Student: Which surface of the target does the binder cover? The target is an AMP-binding enzyme C-terminal domain-containing protein from Actinomycetota, and the design is a 67-residue minibinder.

Target: MAIVDRKKELYIVNGFNVSPAEVEALLLLEGSLAQAAVVGVPDPVSGEAGVAYVVPRPGTRADPEALRAWARANMSGYKVPRRMIVVDALPTNVNGKIDKLALRERLAHEG

Starting binder: SDADFERLKRQLRRVFRRARREGELSLDLAREIERILKDYGAKAENRAEREAASDFYEDLLDDFERQ

Tutor: The patch to watch includes target V13 and F16 in strands, N14, P44, V45 and R82 in loops, and R68, R72, G77 and Y78 in helices. All structures and binding effects here are computed, not measured, and may be mistaken. Each step mutates the baseline, the best design so far. The starting binder has no reliable placement on the target.

Student: In which direction does binding change with R50→W and Y57→N?

Tutor: Downward: predicted binding deteriorates. Binder helix 3 trades a positive charge for a bulky ring, and another ring for a small amide. Neither design docks convincingly, so contacts cannot explain the loss.

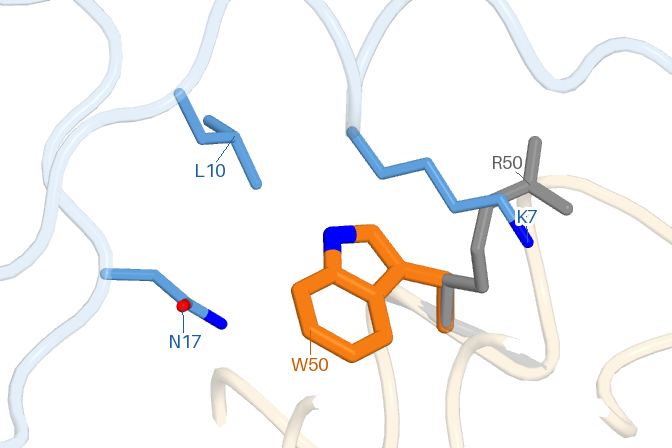
R50→W near target K7, L10 and N17, with the old binder overlaid on the new pose (old side chain gray, new orange, target blue). Here and below, any dashes link polar atoms that lie close in one sampled model; the text goes by what most predictions agree on, which may be fewer bonds.

Student: Does E58→S compromise binding relative to the baseline?

Tutor: Yes, it is predicted to. Serine shortens this helix 3 side chain and removes its charge, but without a trustworthy pose the cause stays open.

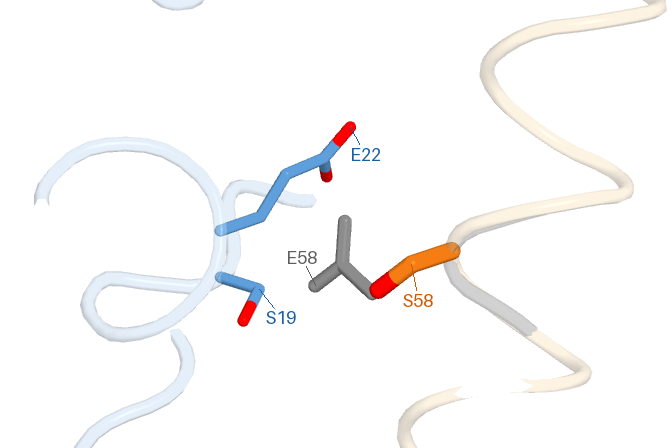
E58→S near target S19 and E22, with the old binder overlaid on the new pose.

Student: True or false: E34→W would outperform the baseline.

Tutor: False, it is expected to underperform. A large aromatic replaces an acid on helix 2, and the binder still finds no definite site.

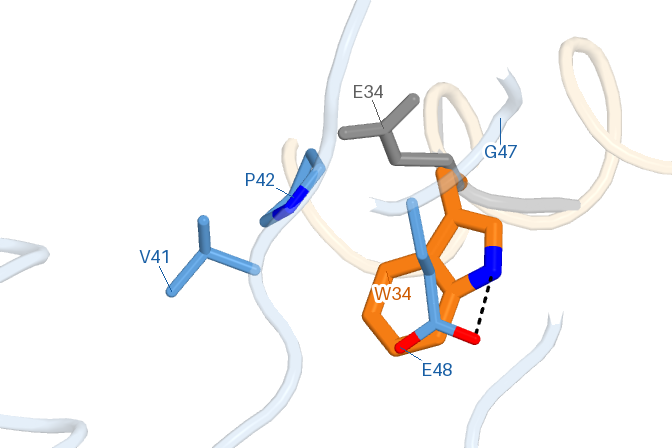
E34→W near target V41, P42, G47 and E48, with the old binder overlaid on the new pose.

Student: Which way do E34→D, D55→L and E58→D shift affinity?

Tutor: Downward; predicted affinity drops. Two acids become shorter and a third, on helix 3, turns hydrophobic. Placement remains too uncertain to say why this hurts.

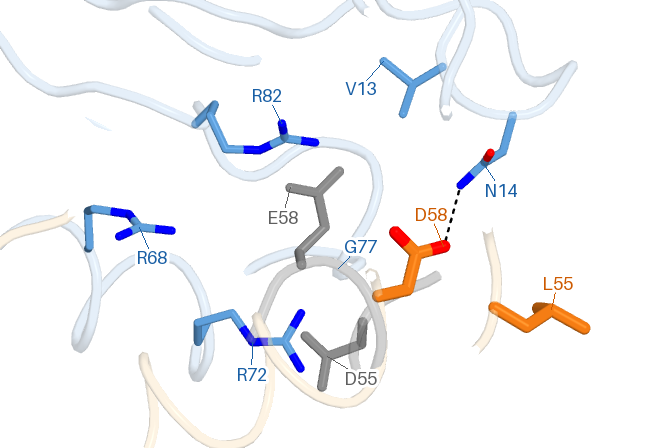
E58→D and D55→L with target V13, N14, R68, R72, G77 and R82.

Student: How would you describe the impact of D55→L alone?

Tutor: Negative, by prediction. Swapping this acid for leucine is unfavorable even by itself, though there are no dependable contacts to interpret. The starting design remains the baseline.

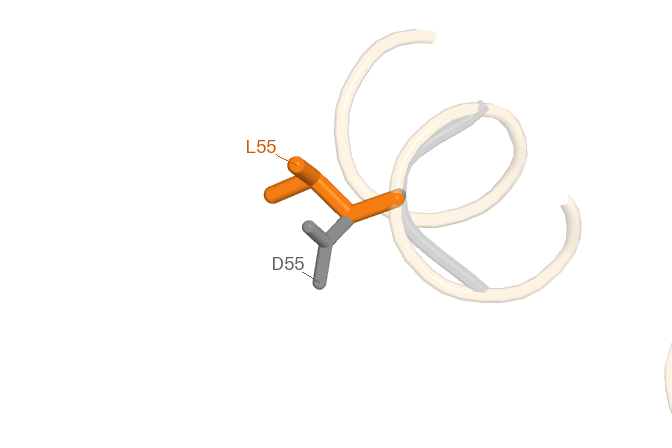
D55→L, with the old binder overlaid on the new pose and no target residue near enough to draw.

Student: If the baseline acquires A30→K, G41→R and R50→K, where does binding move?

Tutor: Upward, the prediction says, and the binder now has a credible pose. On helix 2, K30 rests against target V45 and R41 grazes target N14. On helix 3, K50 lies against target F16. Lysine's long hydrocarbon stem may suit valine and phenylalanine, but no mutation can be credited alone. All three enter the baseline.

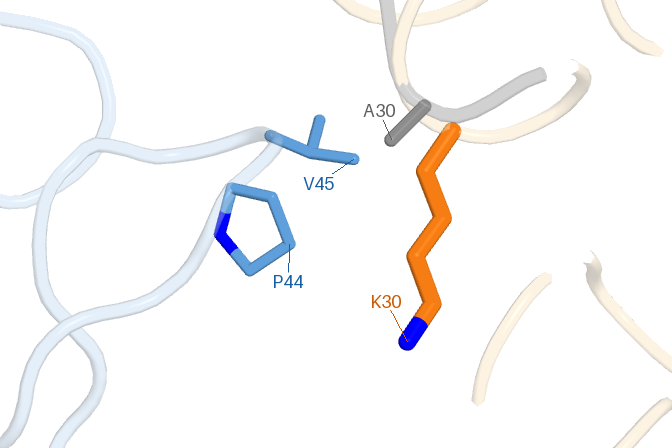
A30→K beside target P44 and V45.

Student: What is the direction of change for R47→F with E58→W?

Tutor: Downward: predicted binding deteriorates sharply. In the baseline, binder R47 leans on target F16 and hydrogen-bonds to target Y78, while binder E58 forms a salt bridge with target R82. With aromatics at both helix 3 positions, the pose becomes unreliable. Lost polar contacts or excess bulk could be responsible.

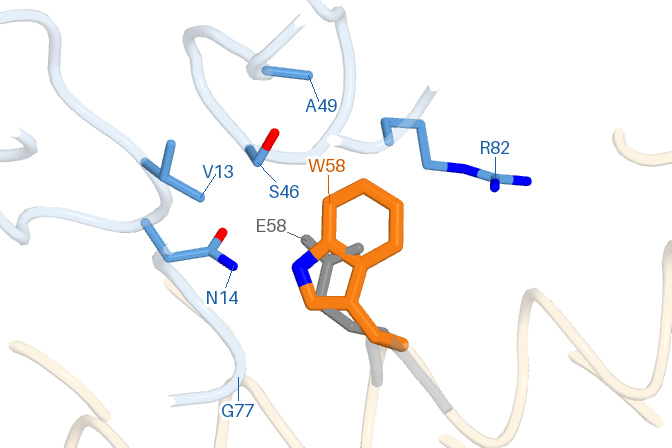
E58→W among target V13, N14, S46, A49, G77 and R82.

Student: Do I33→E, L37→I and E58→G compromise binding?

Tutor: Yes, severely, as modelled. Binder I33 ordinarily sits against target V45, binder L37 skims target N14 and V45, and binder E58 pairs with target R82. The variant has no settled placement. A charge beside valine is plausibly costly, and glycine both removes the salt bridge and tends to loosen helices.

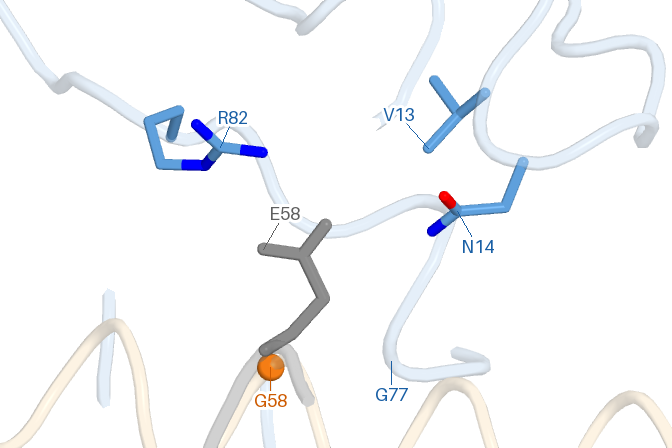
E58→G near target V13, N14, G77 and R82, with the variant overlaid on the earlier pose.

Student: True or false: E34→N, R41→F and R47→A would beat the baseline.

Tutor: False, the variant is predicted to underperform. Some contacts look better: binder N34 turns a glancing contact into packing and a backbone hydrogen bond with target V45, binder F41 meets target N14 and F16, and binder E58 gains a salt bridge with target R68. But binder A47 loses target Y78 and scarcely reaches F16, and binder S54 loses its hydrogen bond and packing with target N14. Those losses may outweigh the gains.

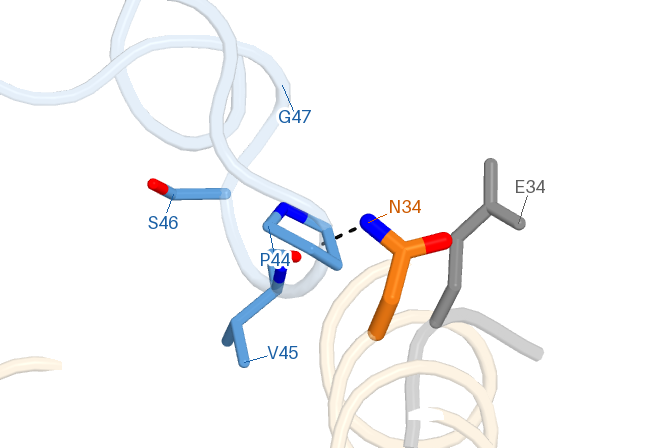
E34→N beside target P44, V45, S46 and G47.

Student: Predict how K30→R, I33→E and D55→S shift affinity.

Tutor: Downward; computed affinity drops steeply. Beforehand, binder K30 and I33 both cover target V45, and binder D55 hydrogen-bonds to the backbone of target G77 and Y78. Afterward, no pose is convincing. I33→E again accompanies a large loss, which suggests that this position should stay nonpolar, although the mutation is not isolated.

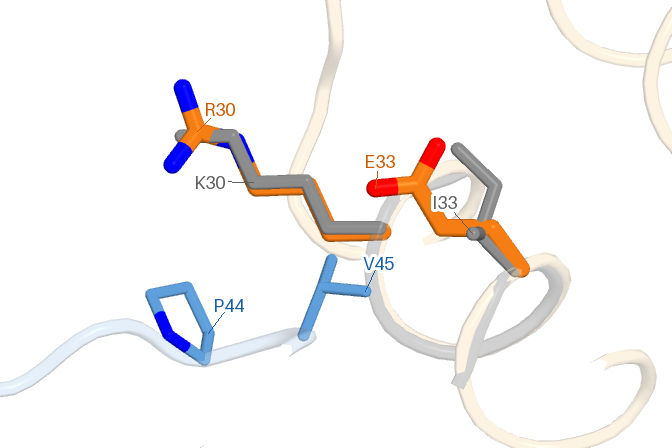
K30→R and I33→E near target P44 and V45, with the variant overlaid on the earlier pose.

Student: What impact do R41→M and R47→I have?

Tutor: A negligible one on predicted binding, so the baseline stays. Binder M41 brushes target N14 just as arginine does. Binder I47 keeps the packing against target F16 but gives up the hydrogen bond to target Y78, and binder S54 stops packing against target N14. Covering F16 may therefore matter more than bonding to Y78.

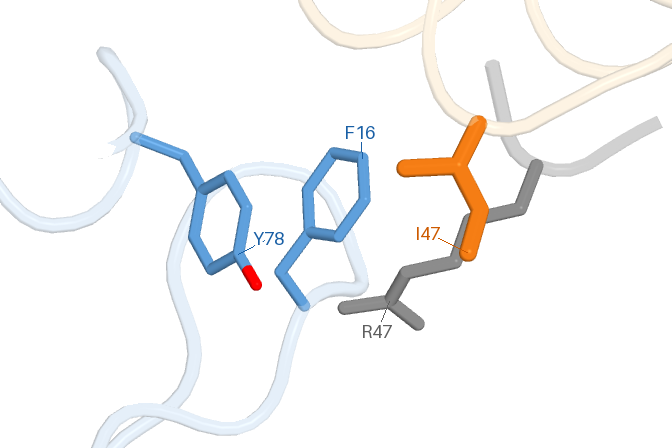
R47→I beside target F16 and Y78.

Student: Suppose the baseline acquires E34→H and D59→E. Which way does binding go?

Tutor: Upward, in the prediction, and both are carried forward. Binder E34 only grazes target P44 and V45, whereas H34 hydrogen-bonds to the V45 backbone. Histidine can donate a hydrogen bond, which a charged glutamate cannot. On helix 3, binder D59 has a salt bridge with target R72, but E59 holds no lasting contact. That makes histidine the likelier contributor, though the two are not separated.

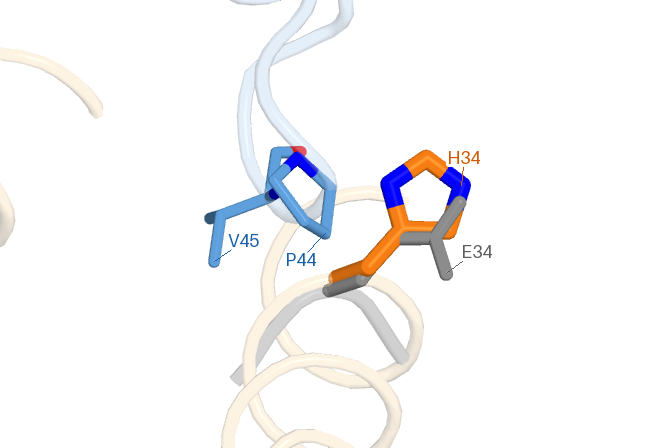
E34→H beside target P44 and V45.

Student: For D28→E, K30→A and H34→Q, does binding change in either direction?

Tutor: Downward: modelled binding deteriorates. Binder position 28 has no stable target contact with either acid. Binder K30 now spans target P44 and V45, but alanine reaches only P44, and binder Q34 loses the backbone hydrogen bond. Binder L27 also leaves target P44. A looser grip on this loop seems to outweigh a new hydrogen bond from binder R41 to the target N14 backbone.

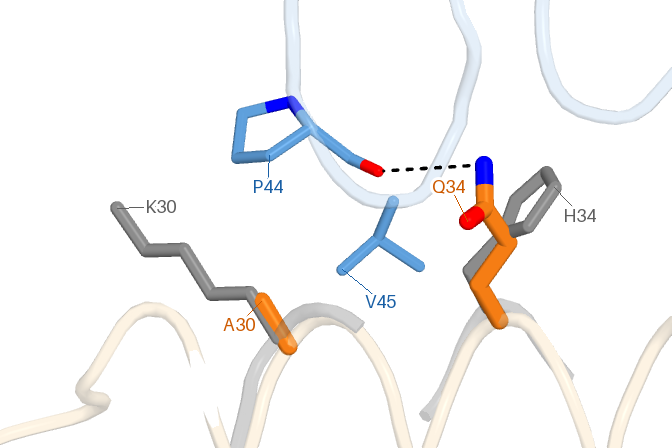
K30→A and H34→Q beside target P44 and V45.

Student: Is binding compromised by L27→V, R41→T and S54→M?

Tutor: Yes, the predicted loss is large. In the baseline, binder L27 lies against target P44, while binder R41 and S54 press on target N14, the serine also forming a hydrogen bond. The variant cannot be placed with confidence. Valine and threonine may be too short, and methionine lacks serine's hydroxyl and may crowd its neighbors.

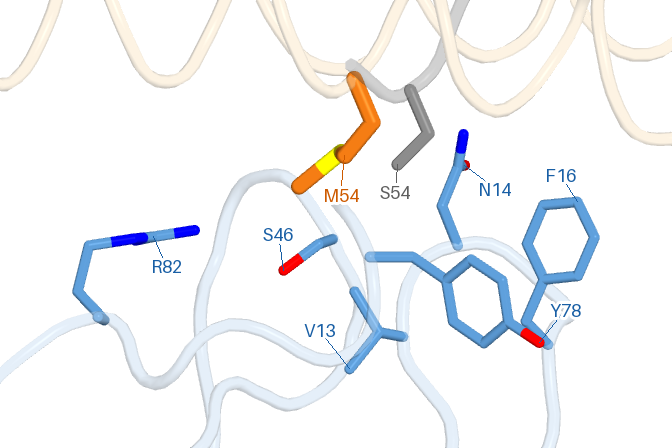
S54→M among target V13, N14, F16, S46, Y78 and R82.

Student: True or false: E58→F would outperform the baseline.

Tutor: True, by a wide predicted margin, and it becomes the baseline. Glutamate offers a salt bridge with target R82, whereas phenylalanine nestles against target V13, Y78 and R82. Binder D62 and E65 take over pairing with R82, although binder D55 loses its hydrogen bond to the target Y78 backbone. This mutation comes alone, so it earns the credit. The ring probably fills a largely nonpolar spot while nearby acids satisfy the arginine. The earlier tryptophan is larger and comes with R47→F, and either difference could explain its opposite result.

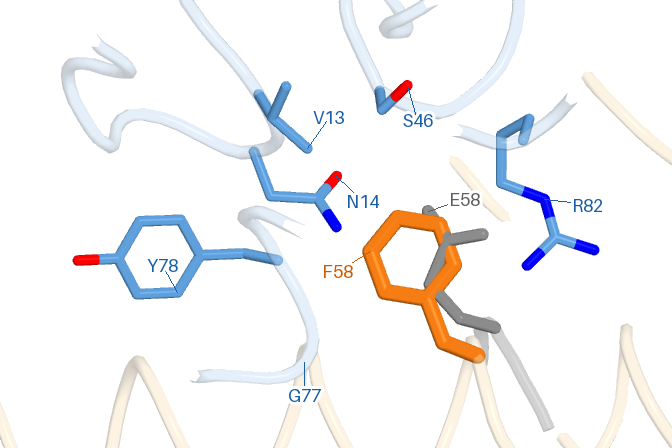
E58→F among target V13, N14, S46, G77, Y78 and R82.

Student: In which direction does D62→P shift affinity?

Tutor: Downward; affinity is expected to fall greatly. Binder D62 forms salt bridges with target R68, R72 and R82, and with proline the pose is no longer dependable. Proline removes the charge facing this basic cluster and may also distort helix 3, since it lacks a backbone amide hydrogen.

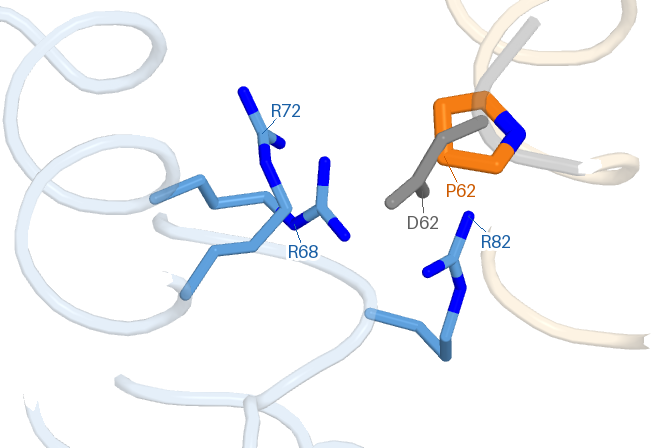
D62→P near target R68, R72 and R82, with the variant overlaid on the earlier pose.

Student: Which design is best overall?

Tutor: The one carrying A30→K, E34→H, G41→R, R50→K, E58→F and D59→E. It is predicted to bind far better than the start, with a confidently modelled interface.

Final binder: SDADFERLKRQLRRVFRRARREGELSLDLKREIHRILKDYRAKAENRAEKEAASDFYFELLDDFERQ

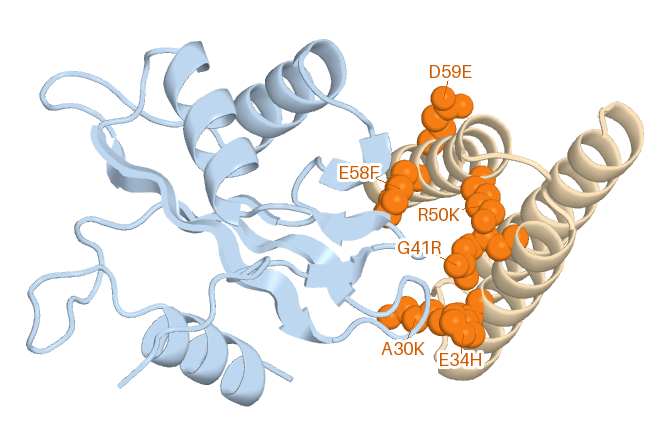
The final complex, with the target pale blue, the binder pale orange and side chains that differ from the start as orange spheres.

Student: So what does this target want from a binder?

Tutor: The predictions favor two helices sharing the work. Helix 2 covers the target's P44 and V45 loop with nonpolar or long-stemmed side chains, here binder L27, K30 and I33, helped by Y57 from helix 3. Binder H34 adds a hydrogen bond to that loop's backbone.

Along helix 3, they favor side chains long enough to cover target F16 at binder positions 47, 50 and 51, and a small hydrogen-bonding residue at 54 for target N14. The clearest gain is phenylalanine at binder position 58, against target V13, Y78 and R82. Beyond it, acids suit the target's arginines, with binder D62 facing the whole cluster and E65 supporting it at target R82.

The predictions disfavor proline at binder position 62. Less certainly, because those mutations come in groups, they also argue against a charge at 33, bulk at 54, glycine at 58, and trimming 30 or 47 to alanine.